# A nanobody against an actinomycete VOC family protein

The starting design is a 126-residue nanobody that meets a VOC family protein from Actinomycetes through its CDR1 and CDR3 loops. Structures and binding effects alike are computed, not measured, and may be mistaken.

Target: MASRHRTPRGPEVVLSTGASSALLVIYTERLDACHDFYCGLGLELVREQHGSGPVHYAVELAGGMVLELYPARPGHATGRLRLGFTVPASDRFRGGEHRLSDPDGRVVVVEVIEGP

Starting design: QVQLVESGGGLVQAGDSLRLSCAASGRTIKDYNMGWFRQALGKEREFVAVIYATDGNTYYTDSVKGRFTISRDNAKNTVYLQMNSLKPEDTAVYYCARWSGSLTDDGGLPRFNFYWGQGTQVTVSS

The two are predicted to dock like this:
Amino acid sequence: MASRHRTPRGPEVVLSTGASSALLVIYTERLDACHDFYCGLGLELVREQHGSGPVHYAVELAGGMVLELYPARPGHATGRLRLGFTVPASDRFRGGEHRLSDPDGRVVVVEVIEGP
Amino acid sequence: QVQLVESGGGLVQAGDSLRLSCAASGRTIKDYNMGWFRQALGKEREFVAVIYATDGNTYYTDSVKGRFTISRDNAKNTVYLQMNSLKPEDTAVYYCARWSGSLTDDGGLPRFNFYWGQGTQVTVSS
């Protein structure tokens, strides 16, 4: 098993054993472009539609959190975010940390983990 | 599936003009950055021009500033490269590209969401 390496977070961080993230939804006026961007990171967001609701995209990440992208009405997109993802190494990324911006200008930090 | 099809290349003389077109299918280009790259024989593919999705700002490599103009027509789902005052050193295969999000922070570029056209040859004789 490859060892886990993380940048220290400053003073000691206590991990919660009783709480977890279950859902994060990002609203965007640039749905297809955001879908392409996050899929390009290796997050395989799948098209969904519930009843007569809007088409959106979803993926379940390791640990069980669901990330969704939803269409936004003009002026009603999710605002500024700073997102972090840990992804396995691939032809698209060499190891280390990468700082990107999504199509809406949100900061996206990607930590690429080398496999065993 | 996105497809990008370049056209408008050819053989011209130094000082001539050409207009390259890149027709996109499958998805509108409106929300994407669009750009042109070129690859001369025996060289790596290099950036030429970009038009950004959000603000329509354009940027050019130094060797083409003042001579080349990138533009887009969202209604026709097409991006253009107007090339004026062509020089022999502009000889290359020109590729259209589409991508989303930034390209920041690489000691070598992670090109994880680029879609490329097939290329069109431009040859400038002296």

Numbering is sequential along each chain and follows no antibody scheme. The binder's Arg27, Tyr32 and Arg98 converge on Asp36 in a target helix, while its Asp31 lies against the target's Arg30. The binder's Ser102 pairs backbone to backbone with Ser101 in a target strand, and its Phe112 rests on the target's Phe37, Gly40, Leu41, Arg92, Phe93 and Leu100. Each trial modifies the best design so far, called the template, and is compared with it.

## Trial 1

Together, p.Gly101Gln and p.Thr104Met appear to impair predicted binding. In the template, these CDR3 residues only graze the target: Gly101 near its Phe37 and Ser101 to Pro103, Thr104 near its Leu100. The variant has no reliable placement. Either longer side chain might crowd the interface, and the template stays.

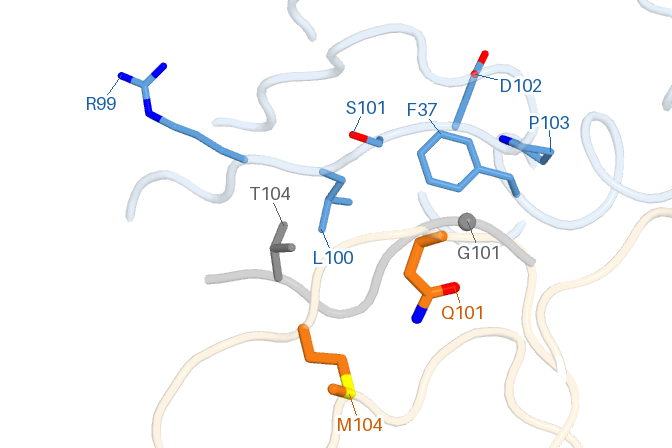
The p.Gly101Gln and p.Thr104Met substitutions near target Phe37 and Arg99 to Pro103, with old side chains gray, new ones orange and target residues blue. Throughout, dashed lines are the polar contacts of just the one model drawn; a bond that most other predictions lack is treated as absent in the text.

## Trial 2

The p.Gly101Val variant is predicted to associate less readily than the template. Again no dependable pose emerges, this time from a single substitution. Glycine may be needed for its small size or for backbone angles that branched valine resists, and it is retained.

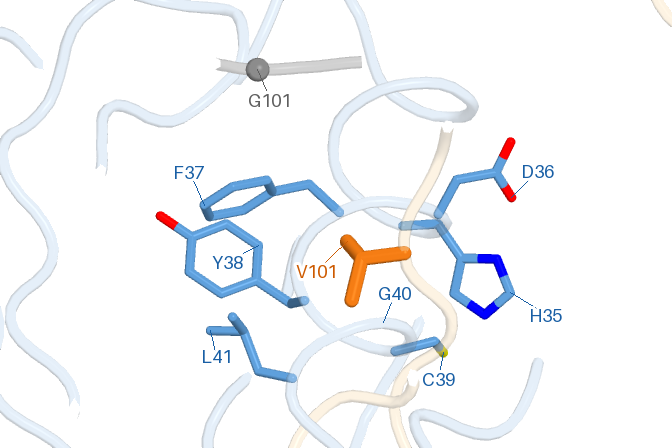
The p.Gly101Val variant laid onto the template's pose, beside target His35 to Leu41.

## Trial 3

With p.Ser102Arg and p.Arg111Leu present, the binder's hold is expected to tighten. In CDR3, Arg102 keeps serine's backbone pairing with the target's Ser101 but loses its other contacts there. Leu111 brushes the target's Arg92, where arginine had no steady partner. The binder's Leu103 now packs against target Leu100, and its Thr104 pairs with the backbone of target Arg99. This longer strand pairing may explain the gain, though neither substitution can be credited alone. Both enter the template.

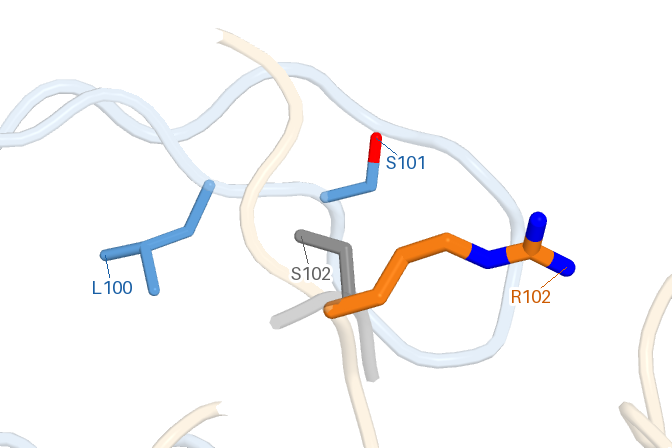
The p.Ser102Arg substitution beside target Leu100 and Ser101.

## Trial 4

The combination of p.Arg27Met and p.Tyr32Asp appears to impair modelled binding severely. In CDR1, Arg27 lay against the target's Asp32, while Tyr32 hydrogen-bonded to that residue's backbone and to Asp36. The variant cannot be placed with confidence. Removing a positive charge and adding a negative one plausibly suits this acidic surface poorly, and both substitutions are dropped.

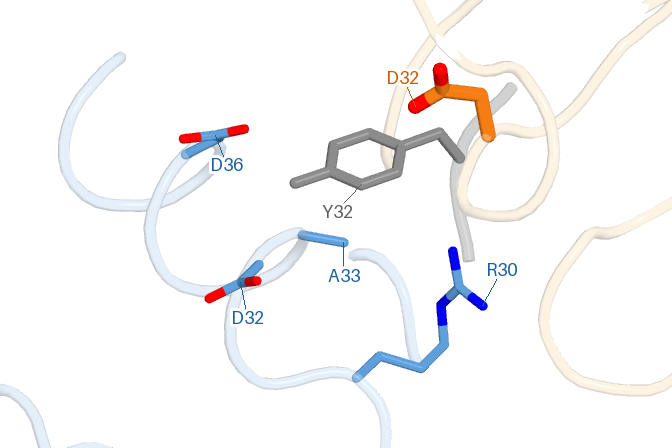
The p.Tyr32Asp substitution among target Arg30, Asp32, Ala33 and Asp36.

## Trial 5

The p.Asp31Val variant associates far less readily than the template in the prediction. Asp31 of CDR1 forms a salt bridge with the target's Arg30, which uncharged valine cannot reproduce, and no convincing pose remains. The position seems to need an acid, so aspartate stays.

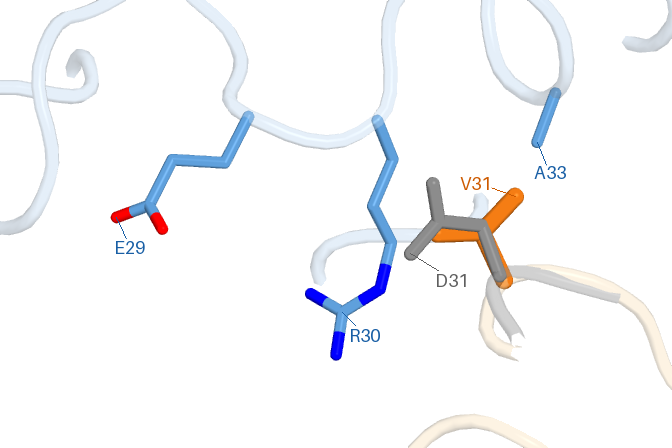
The p.Asp31Val variant laid onto the template's pose, near target Glu29, Arg30 and Ala33.

## Trial 6

Given p.Tyr32Phe and p.Phe112Tyr, the binder's predicted hold loosens sharply. The first removes the hydroxyl from a residue that hydrogen-bonds to the target's Asp36. The second adds one to the ring on the largely nonpolar patch around target Phe37, Leu41 and Phe93. Either could be costly, but the pose is too uncertain to say which. Neither is kept.

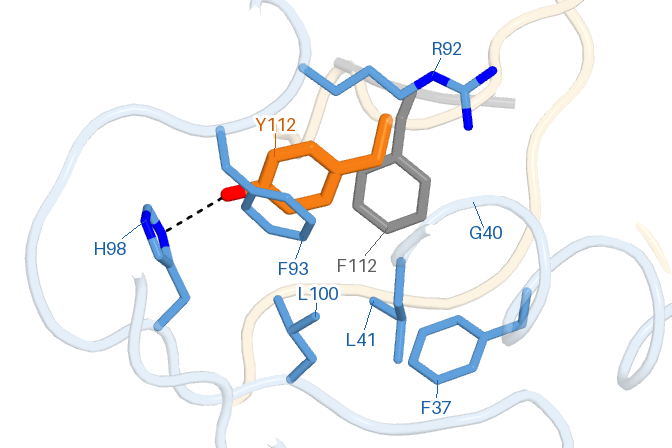
The p.Phe112Tyr substitution among target Phe37, Gly40, Leu41, Arg92, Phe93, His98 and Leu100.

## Trial 7

Introducing p.Ser100Gln and p.Leu111Pro appears to weaken computed binding. The binder's Ser100 hydrogen-bonded to the backbone of target Ala33 and Phe37, while its Leu111 only skimmed target Arg92. No trustworthy pose is found. Glutamine may be too long for serine's niche, or proline may distort CDR3. The template is unchanged.

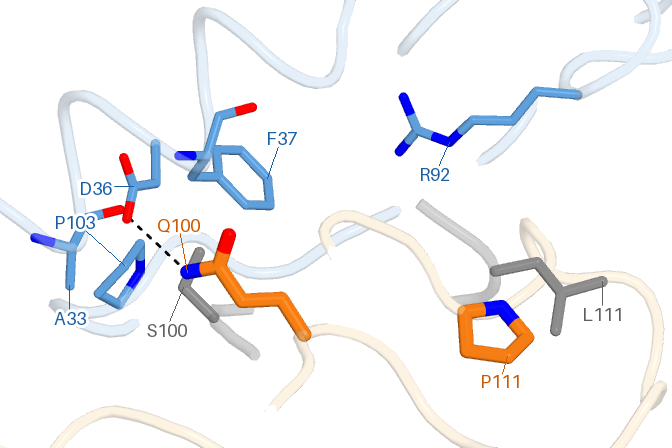
The p.Ser100Gln and p.Leu111Pro substitutions near target Ala33, Asp36, Phe37, Arg92 and Pro103.

## Trial 8

The p.Thr54Leu variant is modelled to associate more readily than the template. Threonine in CDR2 scarcely reached the target's Arg30 and Pro103, whereas leucine packs against its Asp104. The extra reach toward this loop probably outweighs the loss of packing between binder Thr104 and target Leu100. Leu54 is carried forward.

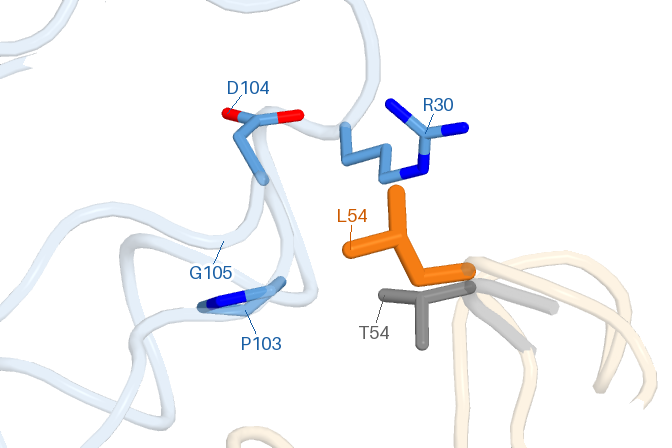
The p.Thr54Leu substitution beside target Arg30, Pro103, Asp104 and Gly105.

## Trial 9

Provided p.Phe114Asp is present, the binder's hold is predicted to tighten. Phenylalanine at this CDR3 position made no lasting target contact, while aspartate forms a salt bridge with the target's Arg92. That pairing may contribute, although it proves intermittent in later models. Asp114 joins the template.

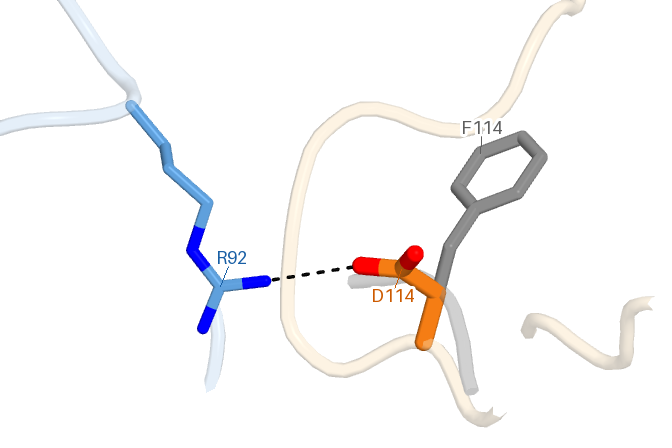
The p.Phe114Asp substitution near target Arg92.

## Trial 10

Together, p.Phe112Trp and p.Asn113Val appear to improve predicted binding. In this template, Phe112 covers the target's Gly40, Leu41 and Phe93, and tryptophan extends the coverage to Phe37 and Arg92. Val113 gives up asparagine's packing and hydrogen bond to target Asp36, while the binder's Leu111 settles against target Phe93 and His98. Broader nonpolar contact is a likely explanation, though the substitutions are not tested apart. Both are adopted.

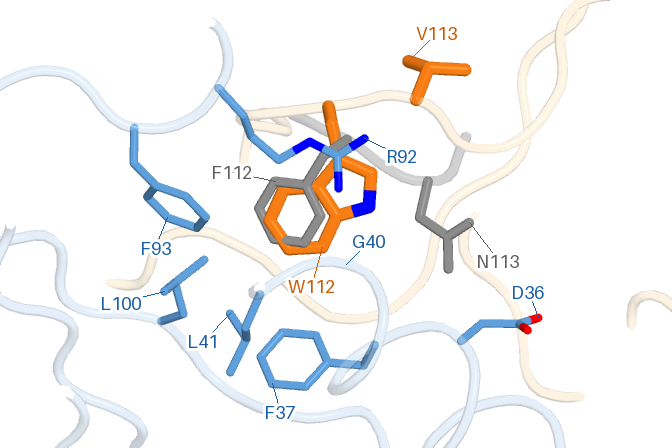
The p.Phe112Trp and p.Asn113Val substitutions near target Asp36, Phe37, Gly40, Leu41, Arg92, Phe93 and Leu100.

## Trial 11

On the current template, p.Gly101Val gives a variant expected to associate less readily. This time valine can be placed, and it packs against the target's Phe37 and Leu100, where glycine made only glancing contact. The added packing does not explain the loss, which may reflect strain in the loop. Glycine stays.

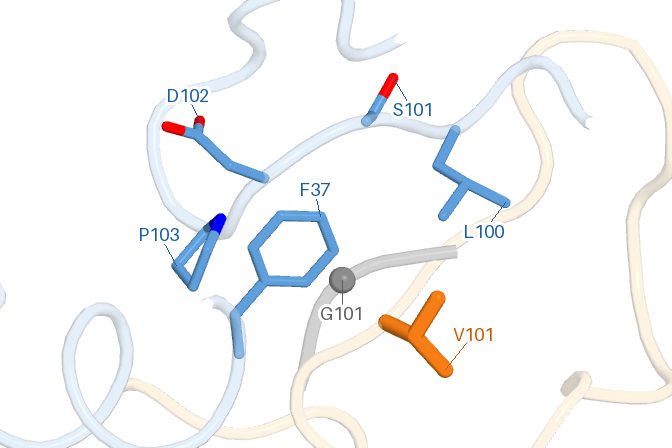
The p.Gly101Val substitution beside target Phe37 and Leu100 to Pro103.

## Trial 12

With p.Asp31Glu and p.Arg102Gly, the binder's modelled hold loosens. Glu31 still lies against the target's Arg30 but loses the salt bridge. It instead hydrogen-bonds to the backbone of target Asp32 and Ala33, close to Asp32's like charge. Gly102 preserves the backbone pairing with target Ser101. The blame cannot be assigned to either, and neither is kept.

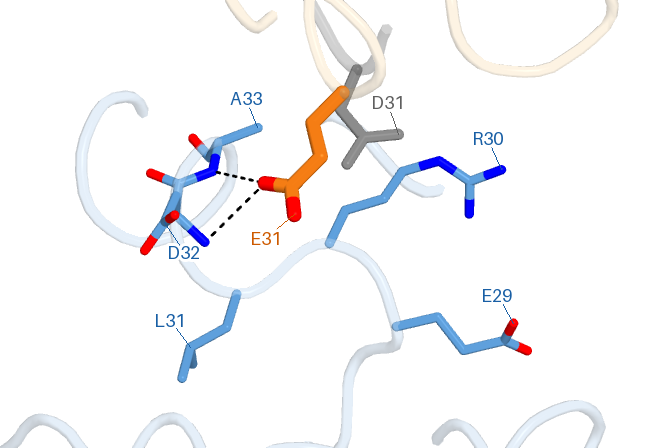
The p.Asp31Glu substitution beside target Glu29 to Ala33.

## Trial 13

Combining p.Asp31Glu with p.Gly101Val appears to impair computed binding greatly. Glu31 again trades its salt bridge for backbone hydrogen bonds, and Val101 again presses on target Phe37 and Leu100. The binder's Tyr32 gains packing on target Asp32, but its Leu103, Leu111 and Trp112 lose the target's Leu100, His98 and Leu41, respectively. The setback exceeds that of valine alone, suggesting that the pair unseats CDR3. The template stands.

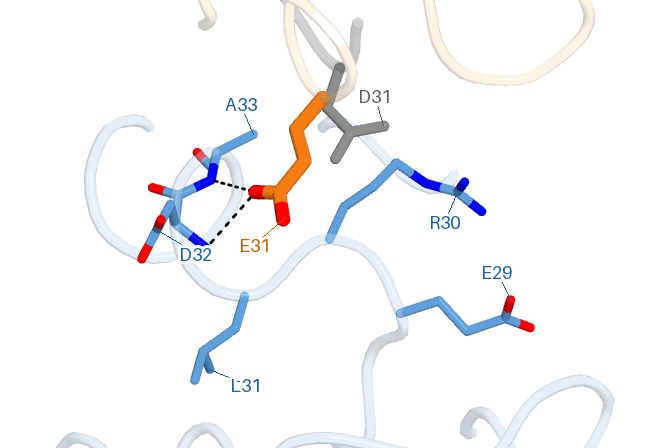
The p.Asp31Glu substitution with target Glu29, Arg30, Leu31, Asp32 and Ala33.

## Trial 14

The variant carrying p.Leu54Ile and p.Asp114His is predicted to associate less readily than the template. Isoleucine packs on the target's Asp104 as leucine did. Histidine rests against target Asp36, removing a like-charge approach that Asp114 makes in this template. These contacts offer no clear reason for the decline, and both substitutions are discarded.

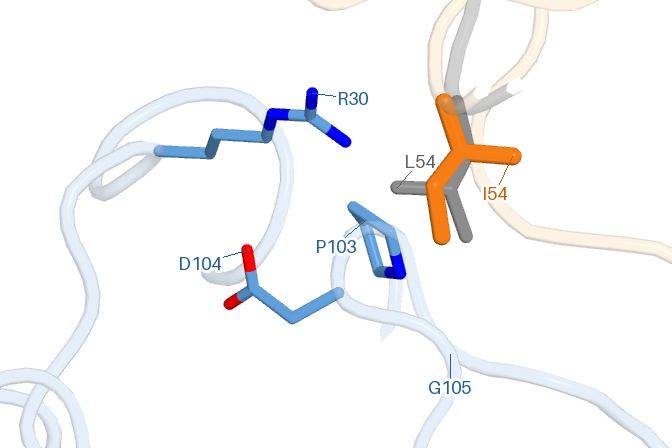
The p.Leu54Ile substitution beside target Arg30, Pro103, Asp104 and Gly105.

## Trial 15

With p.Asp31Glu alone, the binder's predicted hold stays about the same. New backbone hydrogen bonds to target Asp32 and Ala33 may offset the lost salt bridge and the nearby like charge. The binder's Tyr32 and Trp112 also gain packing on target Asp32 and Leu100, respectively. Either acid therefore seems acceptable, unlike valine, and the template keeps aspartate.

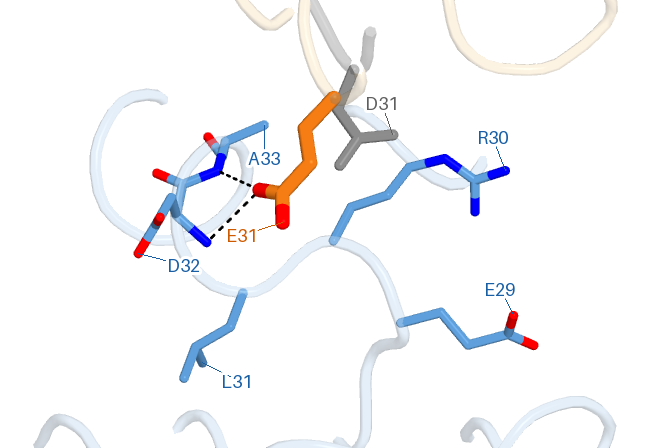
The p.Asp31Glu substitution near target Arg30, Asp32 and Ala33.

## Trial 16

By itself, p.Arg102Gly appears to have little effect on modelled binding. The pairing with target Ser101 needs only the backbone and survives, while binder Trp112 gains contact with target Leu100. Arg102 stays, although its side chain seems dispensable. The two substitutions of trial 12 are thus tolerated singly but unfavorable together.

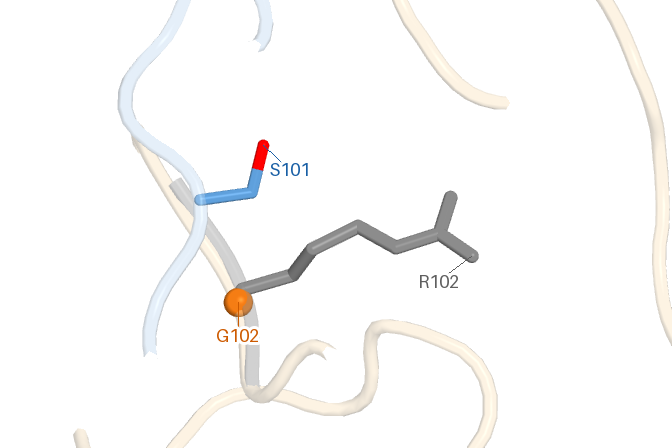
The p.Arg102Gly substitution opposite target Ser101.

## Trial 17

The p.Gly101Ala variant is computed to associate less readily than the template. The new methyl group packs against target Phe37, and binder Trp112 exchanges contact with target Leu41 for Leu100. That so small an addition is costly supports a need for glycine's compactness or flexibility. Alanine is not adopted.

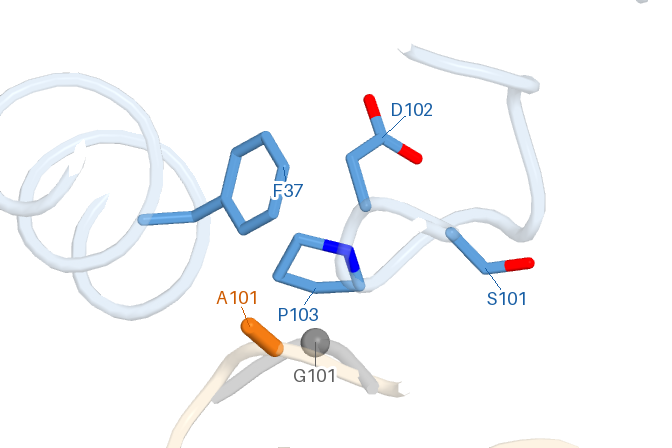
The p.Gly101Ala substitution beside target Phe37 and Ser101 to Pro103.

## Trial 18

Given p.Thr104Ile and p.Trp112Pro, the binder's hold is expected to loosen. Ile104 keeps the backbone pairing with target Arg99 and reaches target Val107, but lacks threonine's additional hydrogen bond to Arg99. Pro112 contacts only target Arg92, abandoning Phe37, Gly40, Leu41 and Phe93. The binder's Asp114 regains its salt bridge with target Arg92, while its Leu111 leaves target His98. Uncovering the nonpolar patch is a plausible cost, though it is not isolated. The template remains.

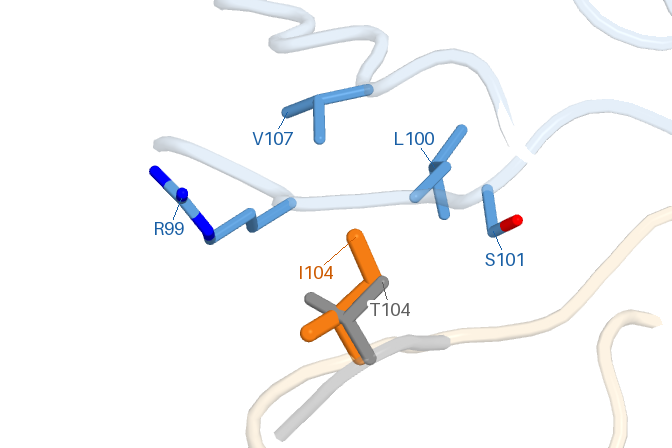
The p.Thr104Ile substitution beside target Arg99, Leu100, Ser101 and Val107.

## What the predictions favor

The best design comes from trial 10 and carries p.Thr54Leu, p.Ser102Arg, p.Arg111Leu, p.Phe112Trp, p.Asn113Val and p.Phe114Asp. It is predicted to bind far better than the start, with moderate confidence in the interface.

Final design: QVQLVESGGGLVQAGDSLRLSCAASGRTIKDYNMGWFRQALGKEREFVAVIYALDGNTYYTDSVKGRFTISRDNAKNTVYLQMNSLKPEDTAVYYCARWSGRLTDDGGLPLWVDYWGQGTQVTVSS

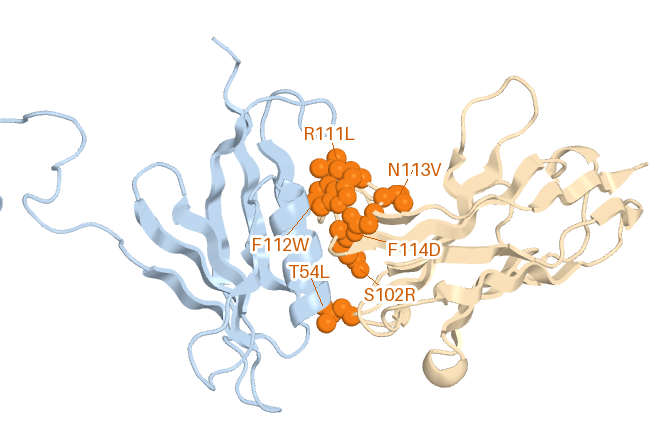
The final complex, with the target pale blue, the binder pale orange and side chains that differ from the start as orange spheres.

The predictions favor a binder that engages the target's helix, strand and nonpolar patch together. On the acidic helix, they favor keeping binder Arg27, Tyr32 and Arg98 around target Asp36, a small hydrogen-bonding residue at binder position 100, and an acid at 31 beside target Arg30. Along the strand from target Arg99 to Ser101, binder positions 102 and 104 supply backbone pairing, with Leu103 packing between them and glycine preferred at 101.

The patch around target Phe37, Leu41 and Phe93 seems to suit a large aromatic residue at binder position 112, flanked by Leu111. At the edges, the models favor binder Leu54 against target Asp104, and aspartate over phenylalanine at binder position 114, although its salt bridge is absent from the final model.

They disfavor adding a side chain at binder position 101 or replacing the acid at 31 with valine. On the weaker evidence of paired substitutions, it is also best to avoid losing Tyr32, placing proline at 111 or 112, or combining Glu31 with Gly102.